Biochemist: This site on a bacterial MmcQ/YjbR family DNA-binding protein mixes aromatic and aliphatic side chains with lysines and arginines. How does a binder cover the greasy parts while accommodating charges that prefer water?

The target sequence is: MERAAEPAERFRRLCLALPEAYEQETWGSATYRVRGRIFAMQGGEARAVTVTCKSPPGVRDAMVQEDPGRFYVPPYVGPKGWIGVRLSSAVDWAELADLIEWSYRATAPKRVAARLDGAGR

The starting minibinder, 64 residues long, is: MLKTEKEARAYGEKLKEMAIKEKGYKGDIEVEVHKEPNHYVAVLWDKDADGMIFKASSPNDIPR

A model of the two together, with the target as the first chain:
Amino acid sequence: MERAAEPAERFRRLCLALPEAYEQETWGSATYRVRGRIFAMQGGEARAVTVTCKSPPGVRDAMVQEDPGRFYVPPYVGPKGWIGVRLSSAVDWAELADLIEWSYRATAPKRVAARLDGAGR
Amino acid sequence: MLKTEKEARAYGEKLKEMAIKEKGYKGDIEVEVHKEPNHYVAVLWDKDADGMIFKASSPNDIPR
């Protein structure tokens, strides 16, 4: 079992489970997109893998203030409403899945995102 | 390290040209230059994808 790669692979699977989501490696970074727009990215280094996604208004700052060991404001994209999550420590996967879903809903066309609300639609 | 704003912008534009010509990248790339305490960073922002696709702090930061 590859300890350092397993959280990144789980993150990848969470992203790709969303309707029409796809992975596009862009210059050495994994980006996760829907209809051409990025809703999540993998970053960091091999020993300190991170992920980023869009964040609800105000929620990012509260999460970073309460748990700076797990959350941070990513450089360059932070002012544009993104949150960083460190995968090198204990990960609350339900919490991360919620962050990813919110970012996806803020990114995808409403008709595409509506598929999350009803299977088979 | 990219030591000046001018150097960072020139390298960012070179990376943009590489993305289009060598990688066939289709998005509308904007080069942003950001100041750090002791250097500059070129950020390639894809306006169509609404996200950063690369950043470089050094002329040795070459995409794969």
């Amino acid at each position: 079992m590859e300890r350092a790669a397993e959280p990144a692979e789980r993150f990848r699977r969470l992203c790709l489970a969303l309707p029409e989501a796809y992975e596009q490696e862009t210059w050495g970074s994994a980006t996760y997109r829907v209809r051409g727009r990025i809703f999540a990215m993998q970053g960091g280094e091999a020993r300190a893998v991170t992920v980023t996604c869009k964040s609800p208004p105000g929620v990012r700052d509260a999460m970073v203030q309460e748990d700076p060991g797990r959350f941070y404001v990513p450089p360059y994209v932070g002012p544009k409403g993104w949150i960083g999550v460190r995968l090198s420590s204990a990960v609350d996967w339900a919490e991360l899945a919620d962050l990813i879903e919110w970012s996806y809903r803020a990114t995808a066309p409403k008709r595409v995102a509506a598929r999350l609300d009803g299977a088979g639609r | 390290m990219l030591k000046t704003e001018k150097e960072a912008r020139a390298y960012g534009e070179k990376l943009k040209e590489m993305a289009i010509k060598e990688k066939g990248y289709k998005g509308d790339i904007e080069v942003e230059v950001h100041k750090e305490p002791n250097h500059y960073v070129a950020v390639l922002w894809d306006k169509d994808a609404d996200g950063m696709i690369f950043k470089a702090s050094s002329p040795n930061d070459i995409p794969r």

Structural biologist: The structures and binding effects here may be plausible, but all are computed and none is measured. At the start, the binder's first helix and nearby strand and loop residues gather around target Trp27, while its sheet meets target Tyr76, Val77 and Lys80. Each mutant is compared with the baseline, the best design so far.

Biochemist: What does W45F do in the binder's second strand?

Structural biologist: The modelled interaction gets weaker. Trp45 rests against target Val77 and Lys80, whereas the phenylalanine mutant cannot be placed reliably. The larger ring may help seat this particular design, but there are no trustworthy new contacts to compare.

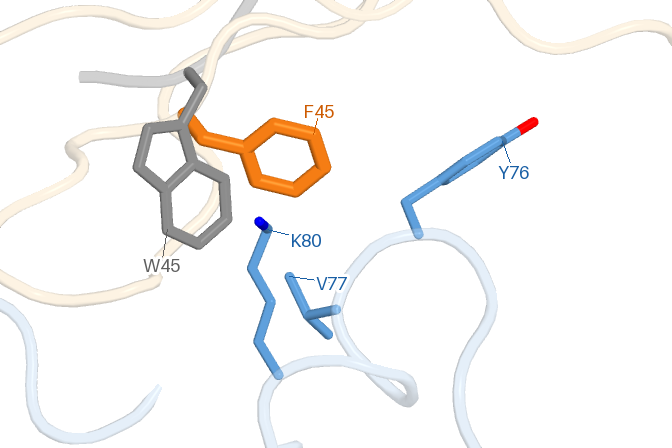
W45F is shown near target Tyr76, Val77 and Lys80, with the old side chain gray, the new one orange and target residues blue. Only one of the repeated predictions is pictured each time, with dashes for its possible hydrogen bonds; only those that persist from model to model count as bonds in the text.

Biochemist: And D48I, which removes a charge from a binder loop?

Structural biologist: Predicted binding is about the same, so the baseline stands. Aspartate and isoleucine both merely graze target Gly36 and Arg37.

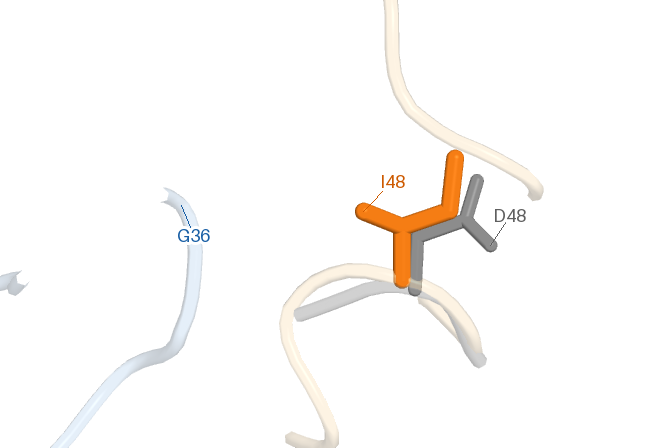
D48I is shown beside target Gly36.

Biochemist: What about adding a methyl group to the third strand with G51A?

Structural biologist: This mutant is predicted to bind more tightly and becomes the baseline. Gly51 hardly reaches target Ile38, but alanine nestles against both Ile38 and Trp82, while binder Leu15 loses contact with target Trp27. The methyl probably fills a small hydrophobic gap, and alanine may also steady the strand.

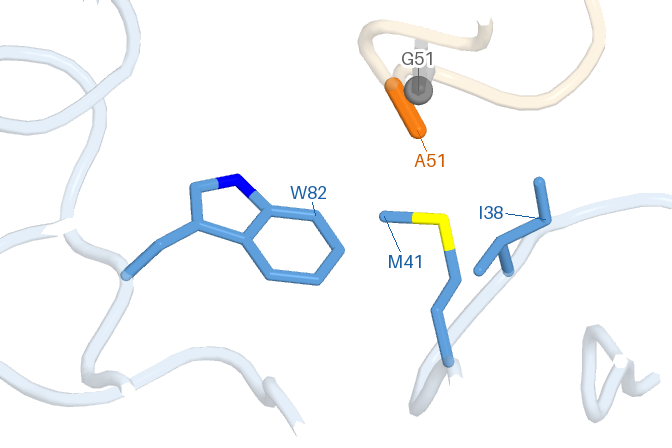
G51A is shown with target Ile38, Met41 and Trp82.

Biochemist: How does K23L fare in the first helix?

Structural biologist: It is far less likely to bind, by the model, and is dropped. Leucine touches target Trp27 as lysine does, but binder Asp50 loses its salt bridge to target Arg37. The mutation may shift how the binder sits, though that lost bridge need not be the cause.

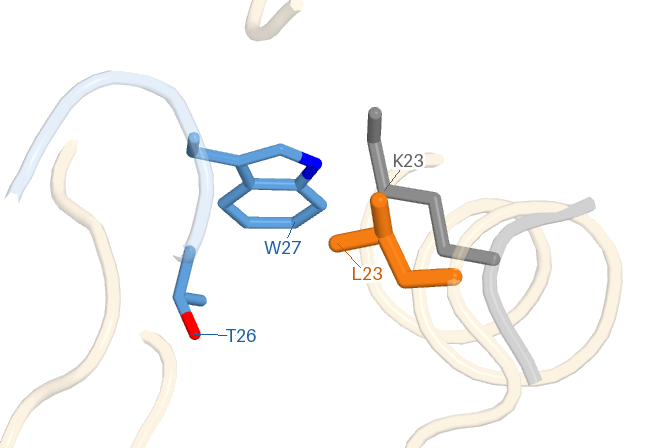
K23L is shown near target Thr26 and Trp27, with the old binder laid onto the new pose.

Biochemist: What does D48I do with Ala51 in place?

Structural biologist: Now the modelled interaction gets stronger, and Ile48 joins the baseline. Either residue still only skims target Gly36 and Arg37, so the contacts do not explain the gain. A mutation's predicted effect can evidently depend on the surrounding sequence.

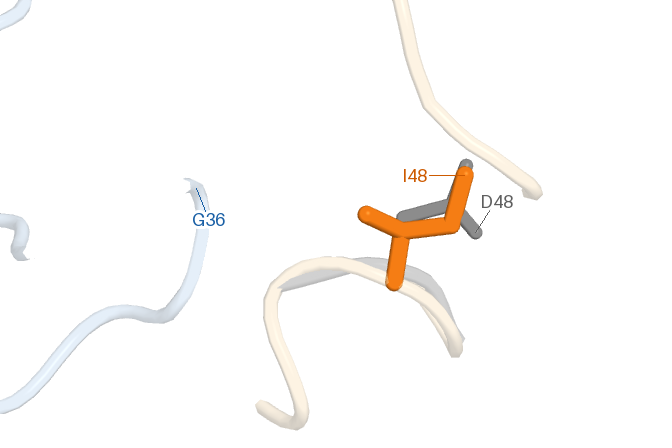
D48I is shown next to target Gly36.

Biochemist: What happens with H34Y in the first strand?

Structural biologist: The model finds it about equally likely to bind, so His34 stays. Both rings lie against target Tyr76, and the larger one finds no new partner.

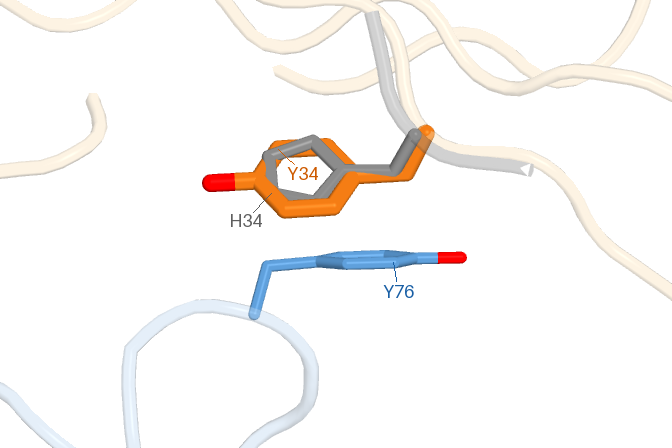
H34Y is shown with target Tyr76.

Biochemist: And W45F on the baseline carrying Ala51 and Ile48?

Structural biologist: Here predicted binding is essentially unchanged, and Trp45 is retained. Phenylalanine keeps target Lys80 but gives up Val77, and binder Glu32 loses its salt bridge to that lysine. Binder Met52 trades target Val77 for Tyr76, while binder Lys55 gains target Pro75. These adjustments may offset the smaller ring.

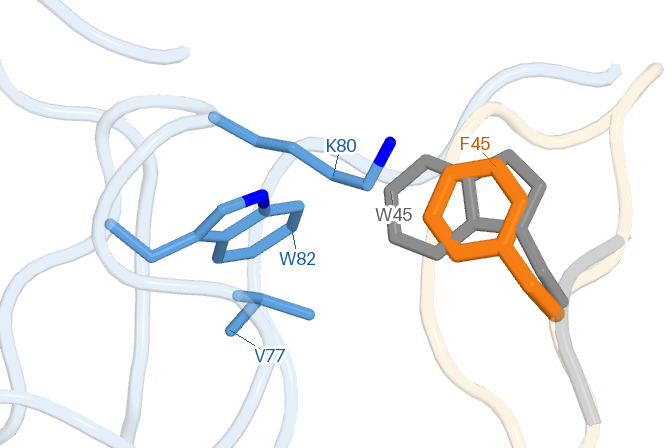
W45F is shown with target Val77, Lys80 and Trp82.

Biochemist: M52W puts a bulky ring on the third strand. What follows?

Structural biologist: The modelled interaction holds level, so the baseline does too. Methionine touches target Val77, while tryptophan also reaches target Met41, Thr52 and Trp82. Binder Leu15 regains target Trp27, and binder Lys55 exchanges its contact with target Tyr76 for a hydrogen bond to the Pro75 backbone. Broader contact does not guarantee tighter predicted binding.

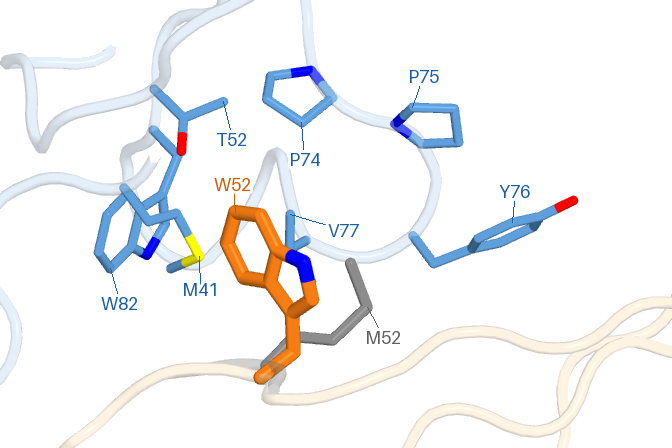
M52W is shown among target residues including Met41, Thr52, Val77 and Trp82.

Biochemist: How about V43S in the second strand?

Structural biologist: That mutant is predicted to bind more weakly and is set aside. Valine presses against target Tyr76, whereas serine makes no lasting contact. Binder Glu32 also loses its bridge to target Lys80, although binder Met52 gains target Tyr76 and binder Lys55 gains target Pro75. A small polar side chain is probably poor cover for an aromatic ring.

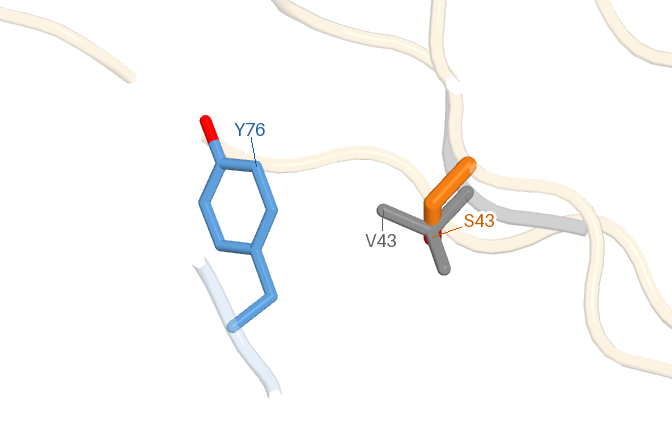
V43S is shown beside target Tyr76.

Biochemist: And V41I, on the same strand?

Structural biologist: The modelled interaction weakens, so Val41 stays. Both residues meet target Tyr76, and the contacts offer no clear explanation. Perhaps the extra carbon fits awkwardly.

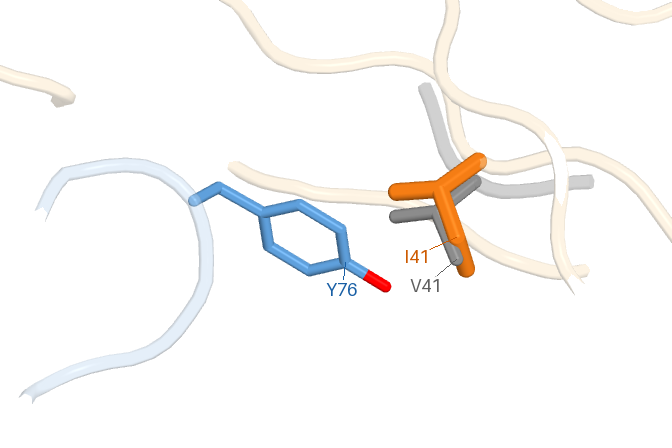
V41I is shown beside target Tyr76.

Biochemist: What does Y25E do in the loop after the first helix?

Structural biologist: By the model, it makes binding less likely, and it is not kept. Tyr25 touches target Thr26 and hydrogen-bonds to Arg33. Glutamate holds on to nothing consistently, though binder Leu15 regains target Trp27. A carboxylate could pair with arginine in principle, but this one may lack the reach.

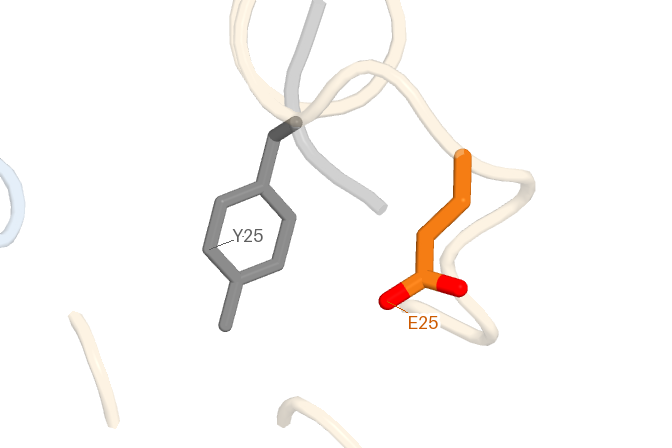
Y25E is shown with the old binder laid onto the new pose and no target residue near enough to draw.

Biochemist: What about L44M in the second strand?

Structural biologist: Predicted affinity hardly moves, leaving Leu44 in place. Methionine lies against target Trp27 just as leucine does, suggesting that either hydrophobic shape serves.

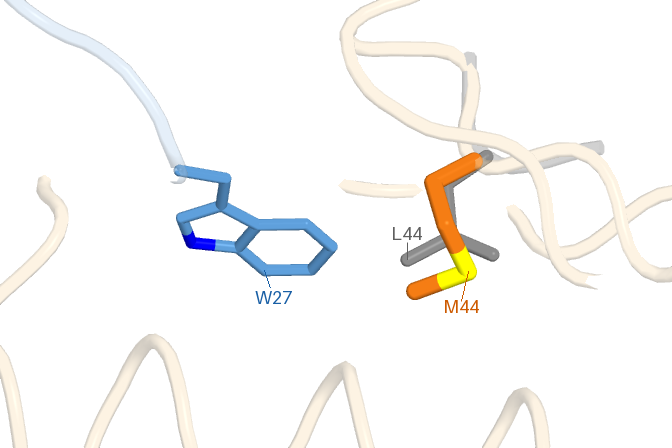
L44M is shown with target Trp27.

Biochemist: How does W45Y compare with the baseline?

Structural biologist: It is about as likely to bind, by the model, and is not adopted. Like phenylalanine on this baseline, tyrosine keeps target Lys80 and loses Val77. Binder Glu32 again loses its salt bridge, and binder Met52 moves from target Val77 to Tyr76. The hydroxyl brings no evident benefit.

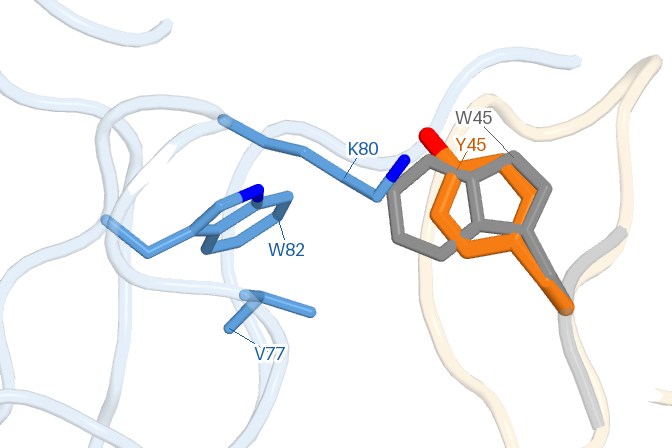
W45Y is shown with target Val77, Lys80 and Trp82.

Biochemist: And P63L, in the binder's C-terminal loop?

Structural biologist: Binding is predicted to tighten, and Leu63 enters the baseline. Both residues contact target Trp27, but now binder Tyr25 meets that ring too. Binder Met52 gains target Tyr76, while binder Ile53 loses target Thr26. Leucine is longer and less constrained than proline, which may let the binder close more snugly around the indole.

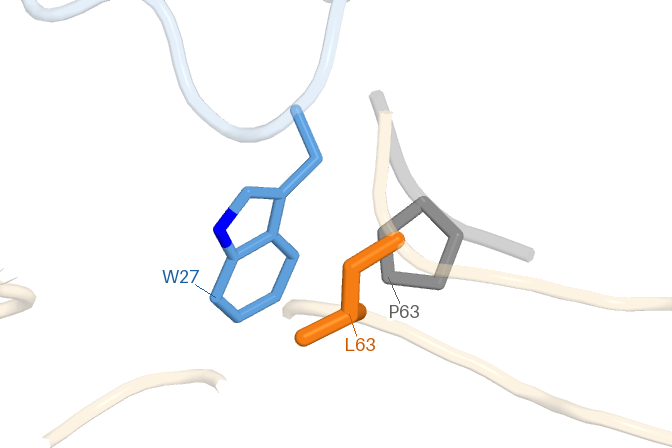
P63L is shown with target Trp27.

Biochemist: What does H34F do in the first strand?

Structural biologist: The modelled interaction stays much the same, so histidine remains. Phenylalanine preserves the contact with target Tyr76. The bridge from binder Glu32 to target Lys80 disappears, again without an apparent net cost.

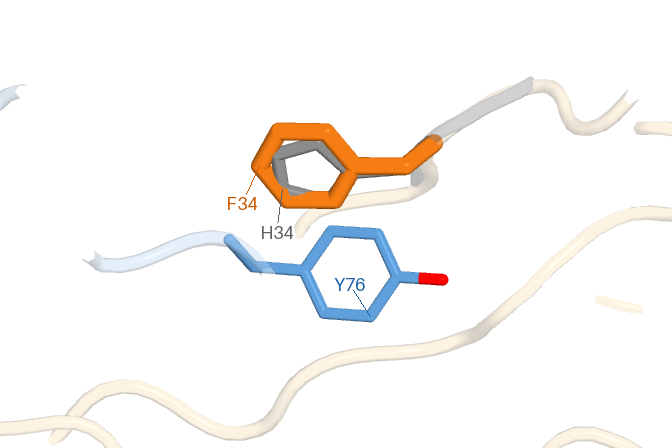
H34F is shown with target Tyr76.

Biochemist: Y25F removes only the hydroxyl from that loop tyrosine. What is the result?

Structural biologist: The mutant is predicted to bind far more weakly, so Tyr25 stays. Phenylalanine still touches target Trp27 but cannot make the hydrogen bond to Arg33. New contacts from binder Asp50 to target Arg37 and binder Ile53 to target Thr26 do not make up for it. Together with Y25E, this suggests a need for a hydrogen-bonding group held at tyrosine's reach.

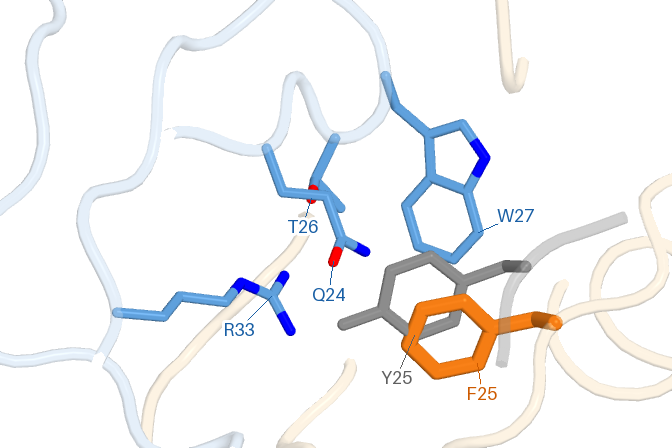
Y25F is shown with target Gln24, Thr26, Trp27 and Arg33.

Biochemist: What about D50F in the third strand?

Structural biologist: The modelled interaction gets much weaker, and the mutation is discarded. Asp50 forms a salt bridge with target Lys54, while phenylalanine only brushes Lys54 and Trp82. The swap probably deprives the lysine of its countercharge and offers little hydrophobic contact in return.

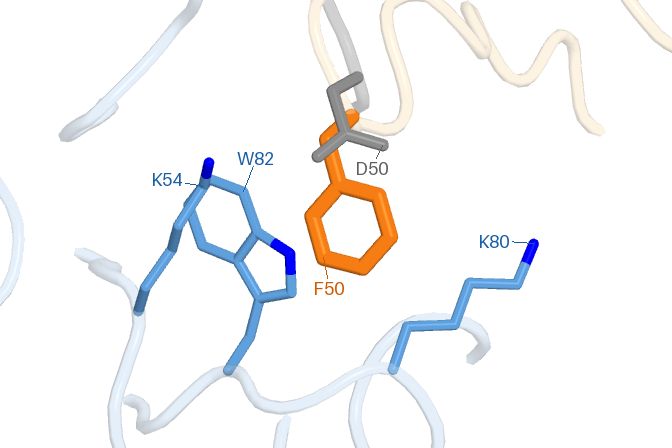
D50F is shown with target Lys54, Lys80 and Trp82.

Biochemist: How does H34Y behave with Leu63 present?

Structural biologist: Once more, predicted binding is about level and the baseline stands. Tyrosine takes over histidine's contact with target Tyr76, while binder Met52 loses touch with that ring.

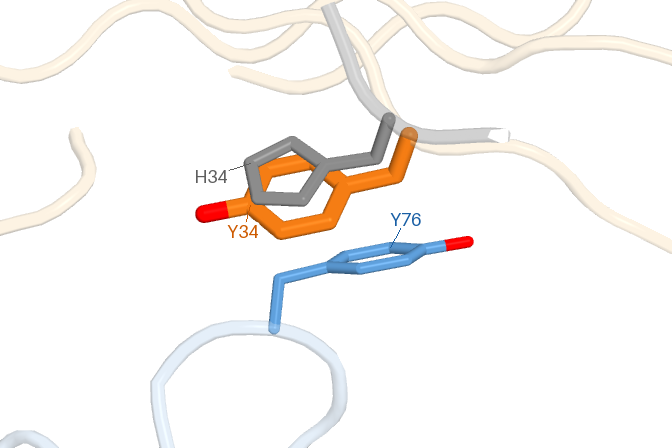
H34Y is shown next to target Tyr76.

Biochemist: And I48V, which shortens that loop side chain?

Structural biologist: The model makes it about equally likely to bind, so Ile48 is kept. Both branched residues sit at the fringe of target Gly36 and Arg37, where one carbon seems to matter little.

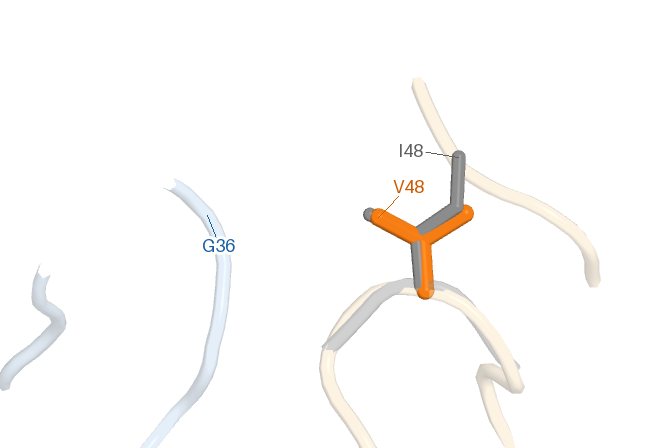
I48V is shown beside target Gly36.

Biochemist: Which design comes out best overall?

Structural biologist: The one combining G51A, D48I and P63L. It is predicted to bind far more tightly than the start, and its interface is modelled with confidence.

Its sequence is: MLKTEKEARAYGEKLKEMAIKEKGYKGDIEVEVHKEPNHYVAVLWDKIADAMIFKASSPNDILR

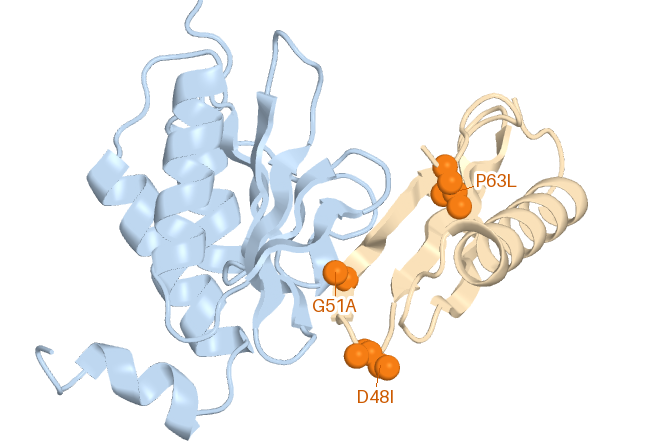
The whole final complex is shown with the target pale blue, the binder pale orange and the side chains from D48I, G51A and P63L as orange spheres.

Biochemist: So what does this target want from a binder?

Structural biologist: The predictions favor close hydrophobic cover for its aromatic rings, supported by well-placed polar partners. Target Trp27 is surrounded by binder Ala19, Tyr25, Leu44, Ile53, Phe54, Leu63 and Arg64, with leucine preferred to proline at 63 and methionine tolerated at 44. Target Tyr76 favors valines at binder positions 41 and 43, and accepts histidine, tyrosine or phenylalanine at 34.

Binder Ala51 supplies a methyl against target Ile38 and Trp82, beside a backbone hydrogen bond from binder Ala49 to Ile38. With Ala51 present, isoleucine or valine suits binder position 48. Tryptophan is the safest ring at 45, although smaller aromatics are tolerated once Ala51 and Ile48 are in place. The polar partners to preserve are binder Tyr25 for target Arg33 and binder Asp50 for target Lys54, while binder Glu32's bridge appears more dispensable.

In the binder, the predictions argue against removing the Tyr25 hydroxyl, trading Asp50 for a greasy ring, or placing leucine at 23, isoleucine at 41 or serine at 43. Extra bulk at 52 brings no predicted gain. They favor modest hydrophobic additions that leave the key polar pairs intact.